Side-chain swaps in a minibinder against an MTTase N-terminal domain

The target was the MTTase N-terminal domain of tRNA-2-methylthio-N(6)-dimethylallyladenosine synthase from Thermobifida fusca. The site spanned helices and adjoining loops, where charged and nonpolar side chains lay close together.

Target sequence: RTYQVRTYGCQMNVHDSERLSGLLEAAGYQRAAEGTTPDVVVFNTCAVRENADNRLYGNLGQLRPVKDANPDMQIAVGGCLAQKDRGEIIRRAPWVDVVFGTHNIGSLPALLERARV

Starting binder, 94 residues: RRARLEAKYSKYSKAEIIRALNKNFRALIKLVEDKDNRREMEKKRRRIMSKASGLSKQEVLDALLEVMDNIHALRIVFARRDKGEAAAEALANQ

Folding the sequences together gives this model.
């Protein structure tokens, strides 16, 4: 299975994105080739006093038709925003499969498998 | 909260958990205000219900608990919007 990590609304360093990539690759995922549809898209967010919320939801909206065409594709949202606003993400973007907090990052592969049902 | 619900529903048969999953997923969909979002969630409900008999009991239970968590999260959002922060915090502490 392939994955893509997208980072939004963060002053965060490359290390958080690399940690997510490393966790997924250790679980058997591969980085998606450019121009291909990934099996999993992970949004790494840290939205503090920015318009990052609008950018996140705009990008989630763009994935809605891709997910319609590829129903097995999973979308995960994590980071500071996800930890604080789980309910709002569910309300505004119910096509998101996994919402995980900053303390749950190590659980991401298991959460993705649970959400596959 | 989640542990209490898991203990409660683990006593039920797989078939009973599947029925509870369908009921709660339909309730979740009714809480979603946007028509297009309801349609997306209805697709998800149909997909999981078509697979449910082939899943393990634990897999169906995990799905039920996730749907119930999502209902709870939405109720907190609406309580905050409609009744204020104190009401949202009270609900979050259940």
């Amino acid at each position: 299975r392939t994955y893509q990590v997208r980072t939004y609304g963060c002053q965060m360093n490359v290390h958080d994105s690399e940690r997510l990539s490393g966790l997924l690759e250790a679980a058997g995922y591969q980085r998606a080739a450019e121009g291909t549809t990934p099996d999993v898209v992970v949004f790494n967010t840290c939205a503090v006093r920015e318009n990052a919320d609008n950018r996140l939801y705009g990008n989630l909206g763009q994935l809605r038709p891709v997910k319609d065409a590829n129903p097995d594709m999973q979308i995960a949202v994590g980071g500071c925003l996800a930890q604080k606003d789980r309910g709002e993400i569910i309300r505004r973007a119910p096509w998101v499969d996994v919402v995980f907090g900053t303390h749950n990052i190590g659980s991401l592969p298991a959460l993705l498998e649970r959400a596959r049902v | 909260r989640r542990a209490r619900l898991e203990a409660k529903y683990s006593k039920y048969s797989k078939a009973e958990i599947i029925r509870a999953l369908n009921k709660n997923f339909r309730a979740l969909i009714k809480l979603v205000e946007d028509k297009d979002n309801r349609r997306e969630m209805e697709k998800k409900r149909r997909r999981i219900m078509s697979k449910a008999s082939g899943l393990s009991k634990q897999e169906v239970l995990d799905a039920l608990l996730e749907v119930m968590d999502n209902i709870h999260a939405l109720r907190i959002v609406f309580a905050r919007r409609d009744k204020g922060e104190a009401a949202a915090e009270a609900l979050a502490n259940q």

All structures and binding effects here were computed, and none was measured. Each mutant was built on and compared with the best design up to that point, called the parent sequence.

1. K43H replaced a lysine in the binder's third helix that formed a salt bridge with target Asp68. The mutant behaved as a badly compromised binder in the predictions and was dropped. It could not be placed reliably on the target, perhaps because histidine, shorter and mostly neutral, is a poor substitute in a salt bridge.

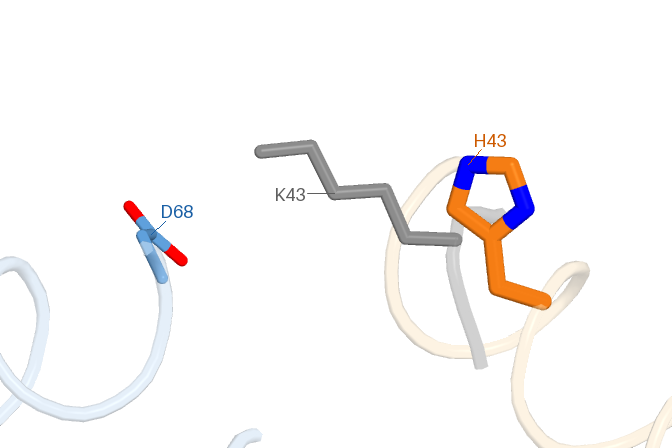
K43H beside target Asp68, with the old side chain in gray, the new one in orange and the target residue in blue. The close-ups each come from a single predicted structure, whose polar contacts are dashed; the discussion ignores those that don't recur across predictions.

2. N37K and K44R changed helix 3, where Asn37 rested on target Pro94, and Lys44 touched target Trp95 and hydrogen-bonded to the backbone of Pro94 and Val96. The predicted hold on the target was far weaker, so neither swap was kept. No dependable arrangement emerged, and the blame could not be divided between the two.

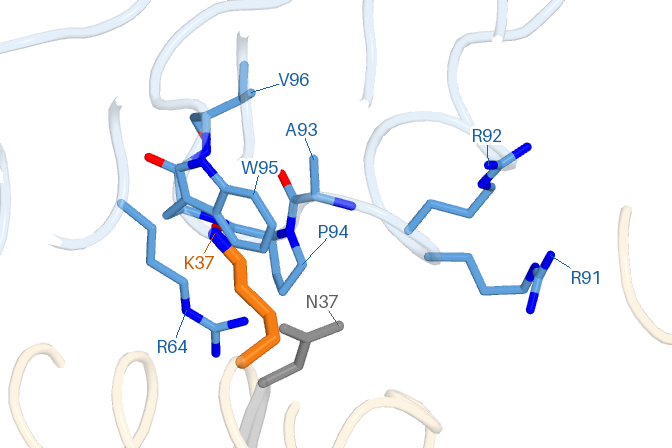
N37K, laid onto the parent's pose, near target Arg64, Arg91, Arg92 and Pro94.

3. K44R changed the same lysine, now alongside N70D in helix 4, where Asn70 hydrogen-bonded to target Arg86 and touched Ile90. The pair was predicted to make binding worse and was set aside. The geometry was uncertain. Arginine may have fitted the lysine's backbone contacts poorly, but the new aspartate could also have been responsible.

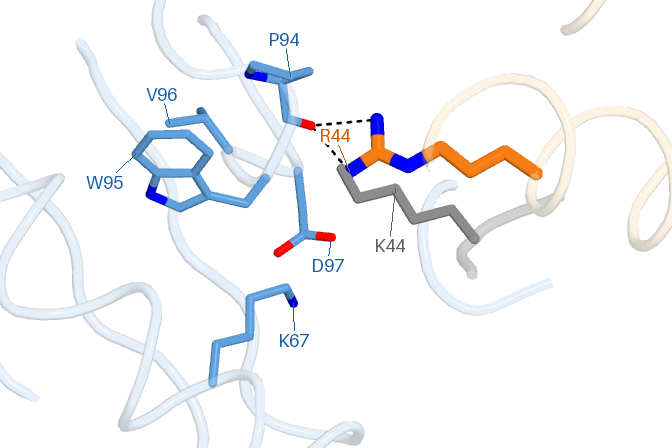
K44R with target Lys67 and the stretch from Pro94 to Asp97.

4. E40Y replaced a helix 3 glutamate that lay against target Arg64 and formed a salt bridge with it, but also sat near the negative Asp68. In a word, the prediction was better, and by a large margin, so this became the parent sequence. Tyr40 settled against target Pro94 and Trp95, while binder Lys44 lost its hydrogen bonds to the target backbone. Relief from charge repulsion probably helped, possibly along with the new packing.

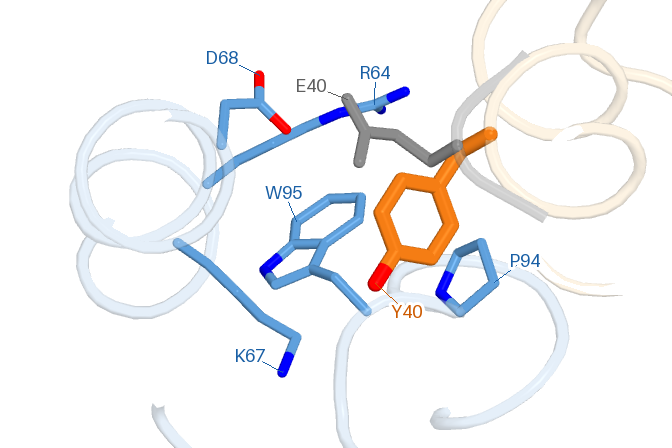
E40Y among target Arg64, Asp68, Pro94 and Trp95.

5. N37F removed an asparagine that, in the new parent, touched target Pro94 and hydrogen-bonded to Arg64 and the backbone of Arg91 and Arg92. Going by the model, the swap appeared to compromise binding severely, and it was discarded. The mutant had no trustworthy placement. A phenyl ring cannot make those hydrogen bonds and may have been too bulky for the space.

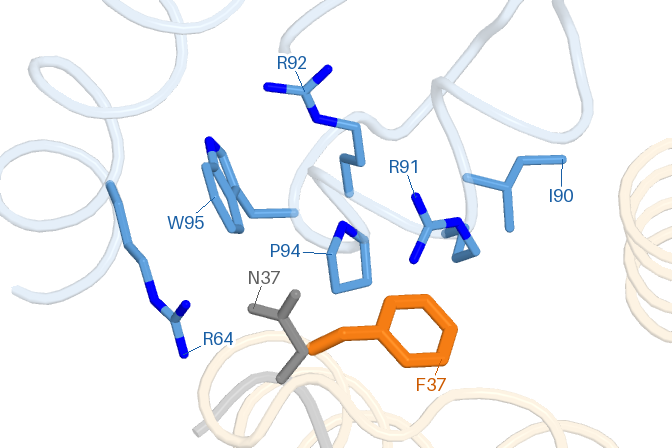
N37F, laid onto the parent's pose, with target Arg64, Arg91, Arg92 and Pro94.

6. V32Y enlarged a binder loop residue that only grazed target Arg91. It left the design a stronger predicted binder and joined the parent sequence. Tyr32 lay against target Ile90, Arg91 and Pro94 and hydrogen-bonded to the Ile90 backbone, and binder Leu74 also gained contact with Ile90. The longer reach apparently outweighed the loss of binder Glu33's salt bridge to target Arg91 and binder Ala73's contact with Arg86.

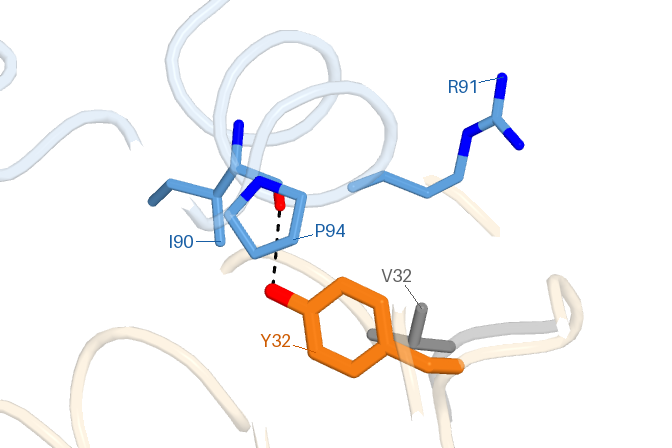
V32Y with target Ile90, Arg91 and Pro94.

7. I48M altered a helix 3 residue that now just brushed target Val117. In the model, the mutant behaved much like the parent sequence, which stayed in place. Methionine made equally faint contact, so exchanging one nonpolar side chain for another probably changed little.

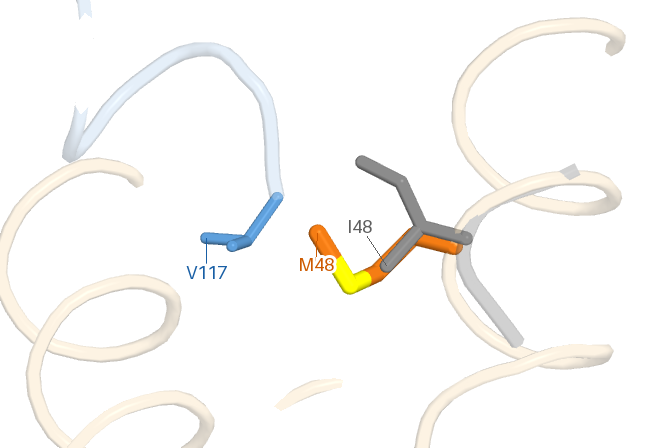
I48M next to target Val117.

8. E59Q and E66N neutralized two helix 4 glutamates: Glu59 scarcely reached target Val117, while Glu66 formed a salt bridge with target Arg86. The computed hold on the target was stronger, and both swaps were carried forward. Gln59 remained peripheral, Asn66 hydrogen-bonded to the backbone of target Arg114, and binder Asn70 lost its bond to Arg86. The new backbone bond was a plausible cause, though neither swap was tried alone.

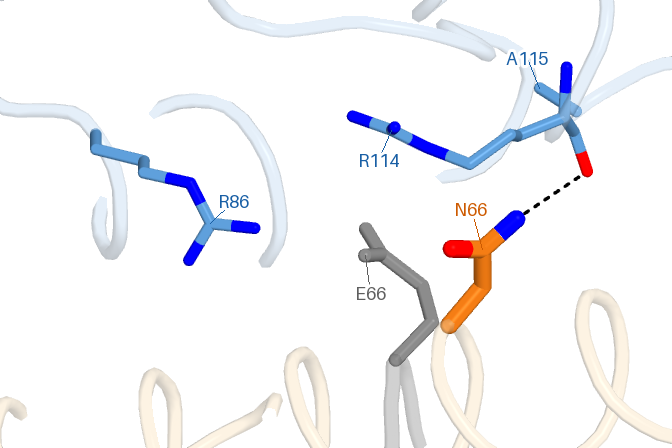
E66N with target Arg86, Arg114 and Ala115.

9. L55I changed a binder loop leucine that leaned on target Val117. It made no real difference to predicted binding and was not kept. Isoleucine made lighter contact with Val117, while binder Arg47 gained a salt bridge to target Asp72. These effects may have been small or offsetting.

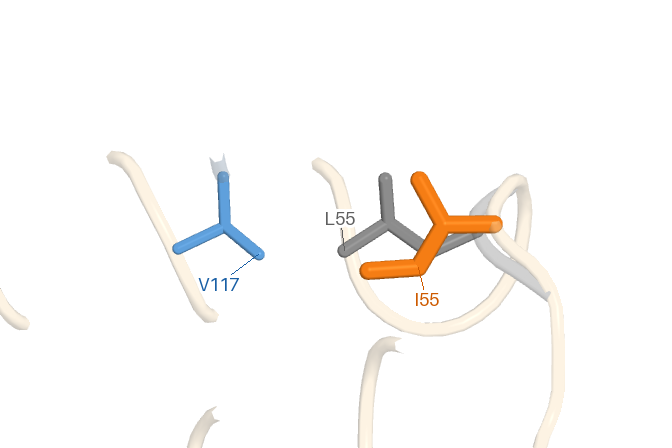
L55I beside target Val117.

10. Y40K put a positive charge in place of the binder tyrosine, which by now touched target Arg64, Pro94 and Trp95. The short verdict from the model was much worse, so tyrosine stayed. Lys40 found no lasting partner and the binder shifted, losing Asp36's backbone hydrogen bond with target Arg64 and Lys51's contact with target Val117. Repulsion from the target's Arg64 and Lys67 was a likely contributor.

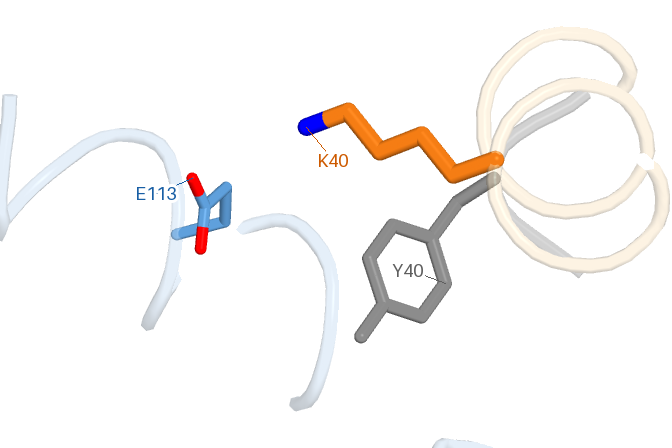
Y40K, with the old binder laid onto the new pose and target Glu113 drawn.

11. Y32E and N37D introduced two acids. Binder Tyr32 had covered target Ile90, Arg91 and Pro94, while Asn37 hydrogen-bonded to target Arg64 and touched Pro94. By the calculations, the pair appeared to damage binding greatly, and it was rejected. No reliable complex was found. Despite the nearby arginines, burying charge against proline may have been costly at either position.

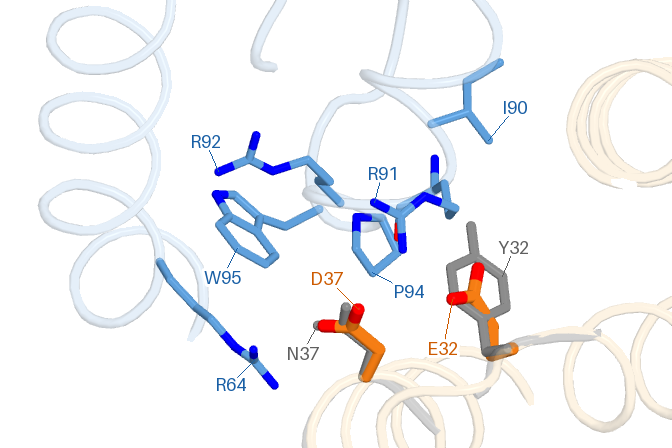
Y32E and N37D, laid onto the parent's pose, near target Arg64, Ile90, Arg91 and Pro94.

12. Y40T traded the binder ring lying on target Arg64, Pro94 and Trp95 for a small polar side chain. It left predicted binding about equally good, and the parent sequence was retained. Thr40 hydrogen-bonded to Arg64, and binder Arg47 paired with target Asp72. Set beside glutamate and lysine, threonine suggested that being uncharged mattered more here than being aromatic.

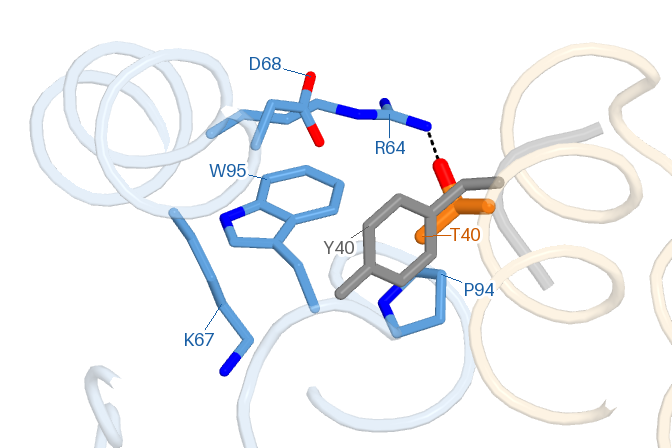
Y40T among target Arg64, Asp68, Pro94 and Trp95.

13. N70F replaced the helix 4 asparagine resting on target Ile90. The mutant was modelled as roughly equivalent to the parent sequence and was not adopted. Phe70 also touched Ile90, and the bridge from binder Arg47 to target Asp72 appeared again. Extra nonpolar bulk seemed to add little.

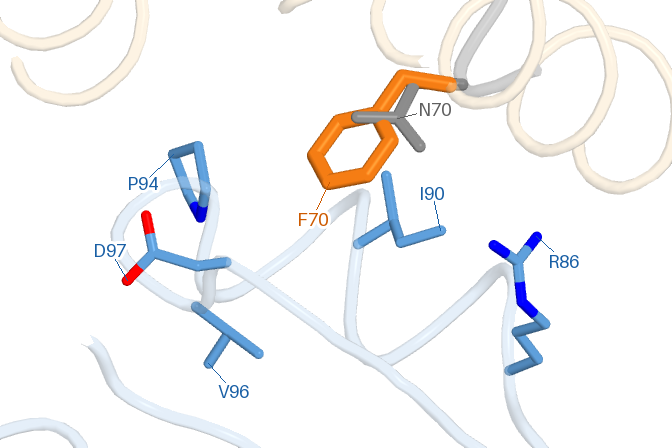
N70F with target Arg86, Ile90 and Val96.

14. Y40W and K44R enlarged two helix 3 residues: Tyr40, against target Arg64, Pro94 and Trp95, and Lys44, now only skimming target Pro94 and Asp97. The predicted hold was essentially unchanged, and neither was kept. Trp40 touched target Arg64, Lys67 and Trp95 and hydrogen-bonded to Asp68. Arg44 bonded to the backbone of target Val117 but approached the positive Lys67. Gains and costs may have balanced, and arginine was tolerated in this setting.

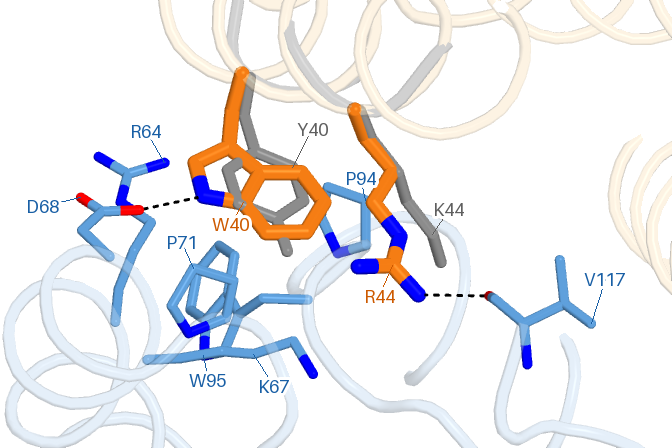
Y40W and K44R with target Arg64, Lys67, Asp68, Trp95 and Val117.

15. I17V trimmed a helix 2 residue that had no persistent contact with the target. The mutant was expected to bind no differently, and the parent sequence stood. Valine likewise stayed off the interface, the probable reason. Binder Lys51 lost touch with target Val117, for no evident cause.

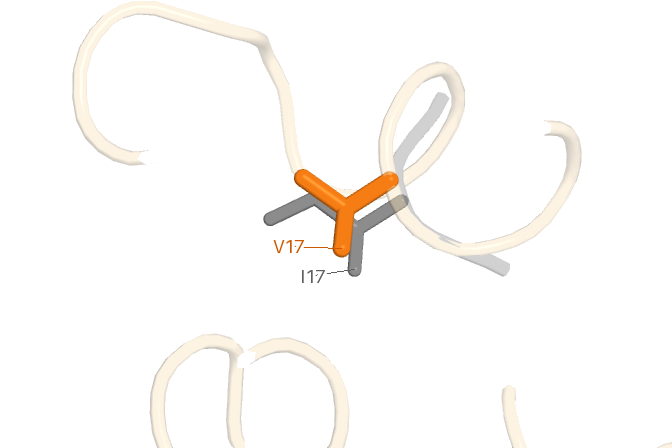
I17V, with no target residue close enough to draw.

16. Q59Y replaced the helix 4 glutamine that lightly brushed target Val117. Summed up in a word, the prediction was neutral, so glutamine stayed. Tyr59 lay against target Glu113 and hydrogen-bonded to it, while binder Lys51 came away from Val117. A new bond at the rim may have gained little over bonding to water.

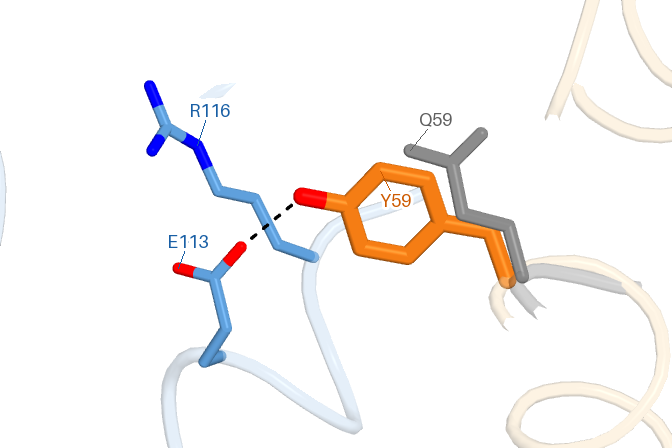
Q59Y with target Glu113 and Arg116.

17. Y32L and L74I changed two binder residues that both touched target Ile90 and Arg91, with Tyr32 also reaching Pro94. In the model the pair appeared neutral, and it was not carried forward. Leu32 kept only the Pro94 contact, while Ile74 kept both of its partners. Among other shifts, binder Glu33 regained its salt bridge to target Arg91 and Asn37 bonded to the backbone of target Arg92, which may have compensated.

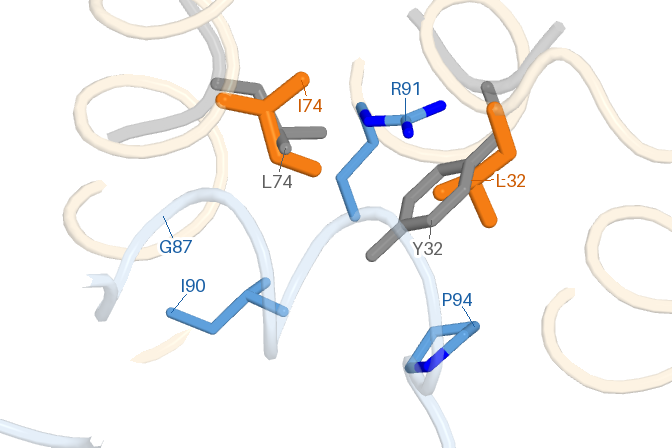
Y32L and L74I with target Gly87, Ile90, Arg91 and Pro94.

18. M41Y and N70K replaced a helix 3 methionine on target Pro94 and the helix 4 asparagine on target Ile90. They left an equally good predicted binder, and the parent sequence remained. Each new side chain kept its predecessor's partner, probably explaining the tie. Binder Arg47 gained its bridge to target Asp72, and Lys51 lost contact with target Val117.

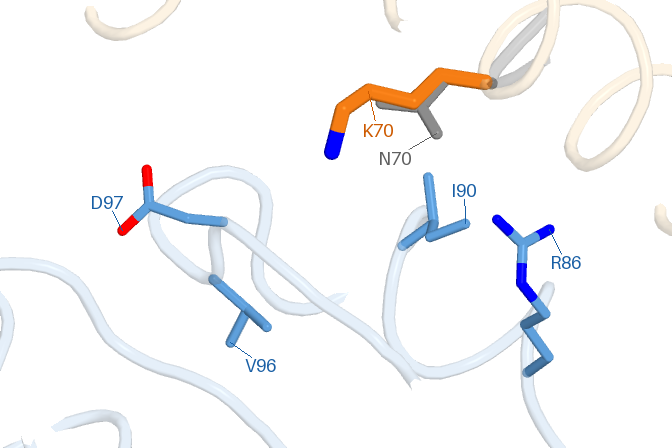
N70K with target Arg86, Ile90, Val96 and Asp97.

The best design was mutant 8, carrying V32Y, E40Y, E59Q and E66N. It was predicted to bind far better than the start, with a confidently modelled interface.

Final sequence: RRARLEAKYSKYSKAEIIRALNKNFRALIKLYEDKDNRRYMEKKRRRIMSKASGLSKQQVLDALLNVMDNIHALRIVFARRDKGEAAAEALANQ

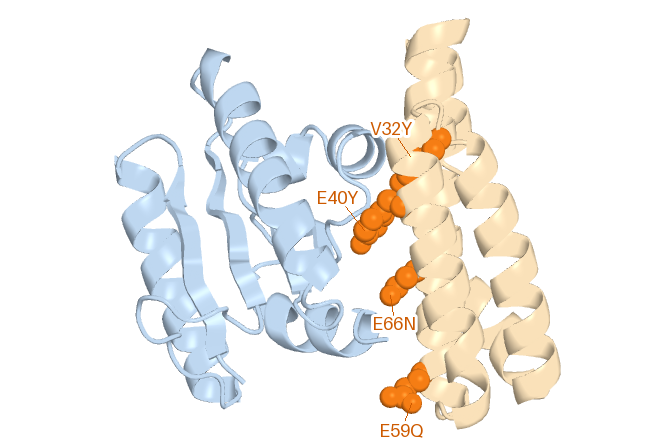
The whole final complex, with the target in pale blue, the binder in pale orange and the side chains that differ from the start as orange spheres.

The predictions favored a binder that covered the target's Ile90, Arg91, Pro94 and Trp95 and hydrogen-bonded to its Arg64. Binder position 40 did best uncharged: tyrosine, threonine and, alongside K44R, tryptophan all served, while glutamate and lysine fared far worse. Position 32 preferred tyrosine to valine, with leucine comparable in a double swap. Position 37 favored its small, polar asparagine, although only phenylalanine was tested there alone. Neutral amides at 59 and 66 beat glutamates as a pair, and Lys43, opposite target Asp68 at the start, far outdid histidine.

Binder positions 41, 48, 55, 70 and 74 supplied packing and were more forgiving, apart from a double swap containing N70D. The predictions argued mainly against charge at 40, replacing Asn37 or Lys43, and assuming that a site rich in arginines would reward more acids.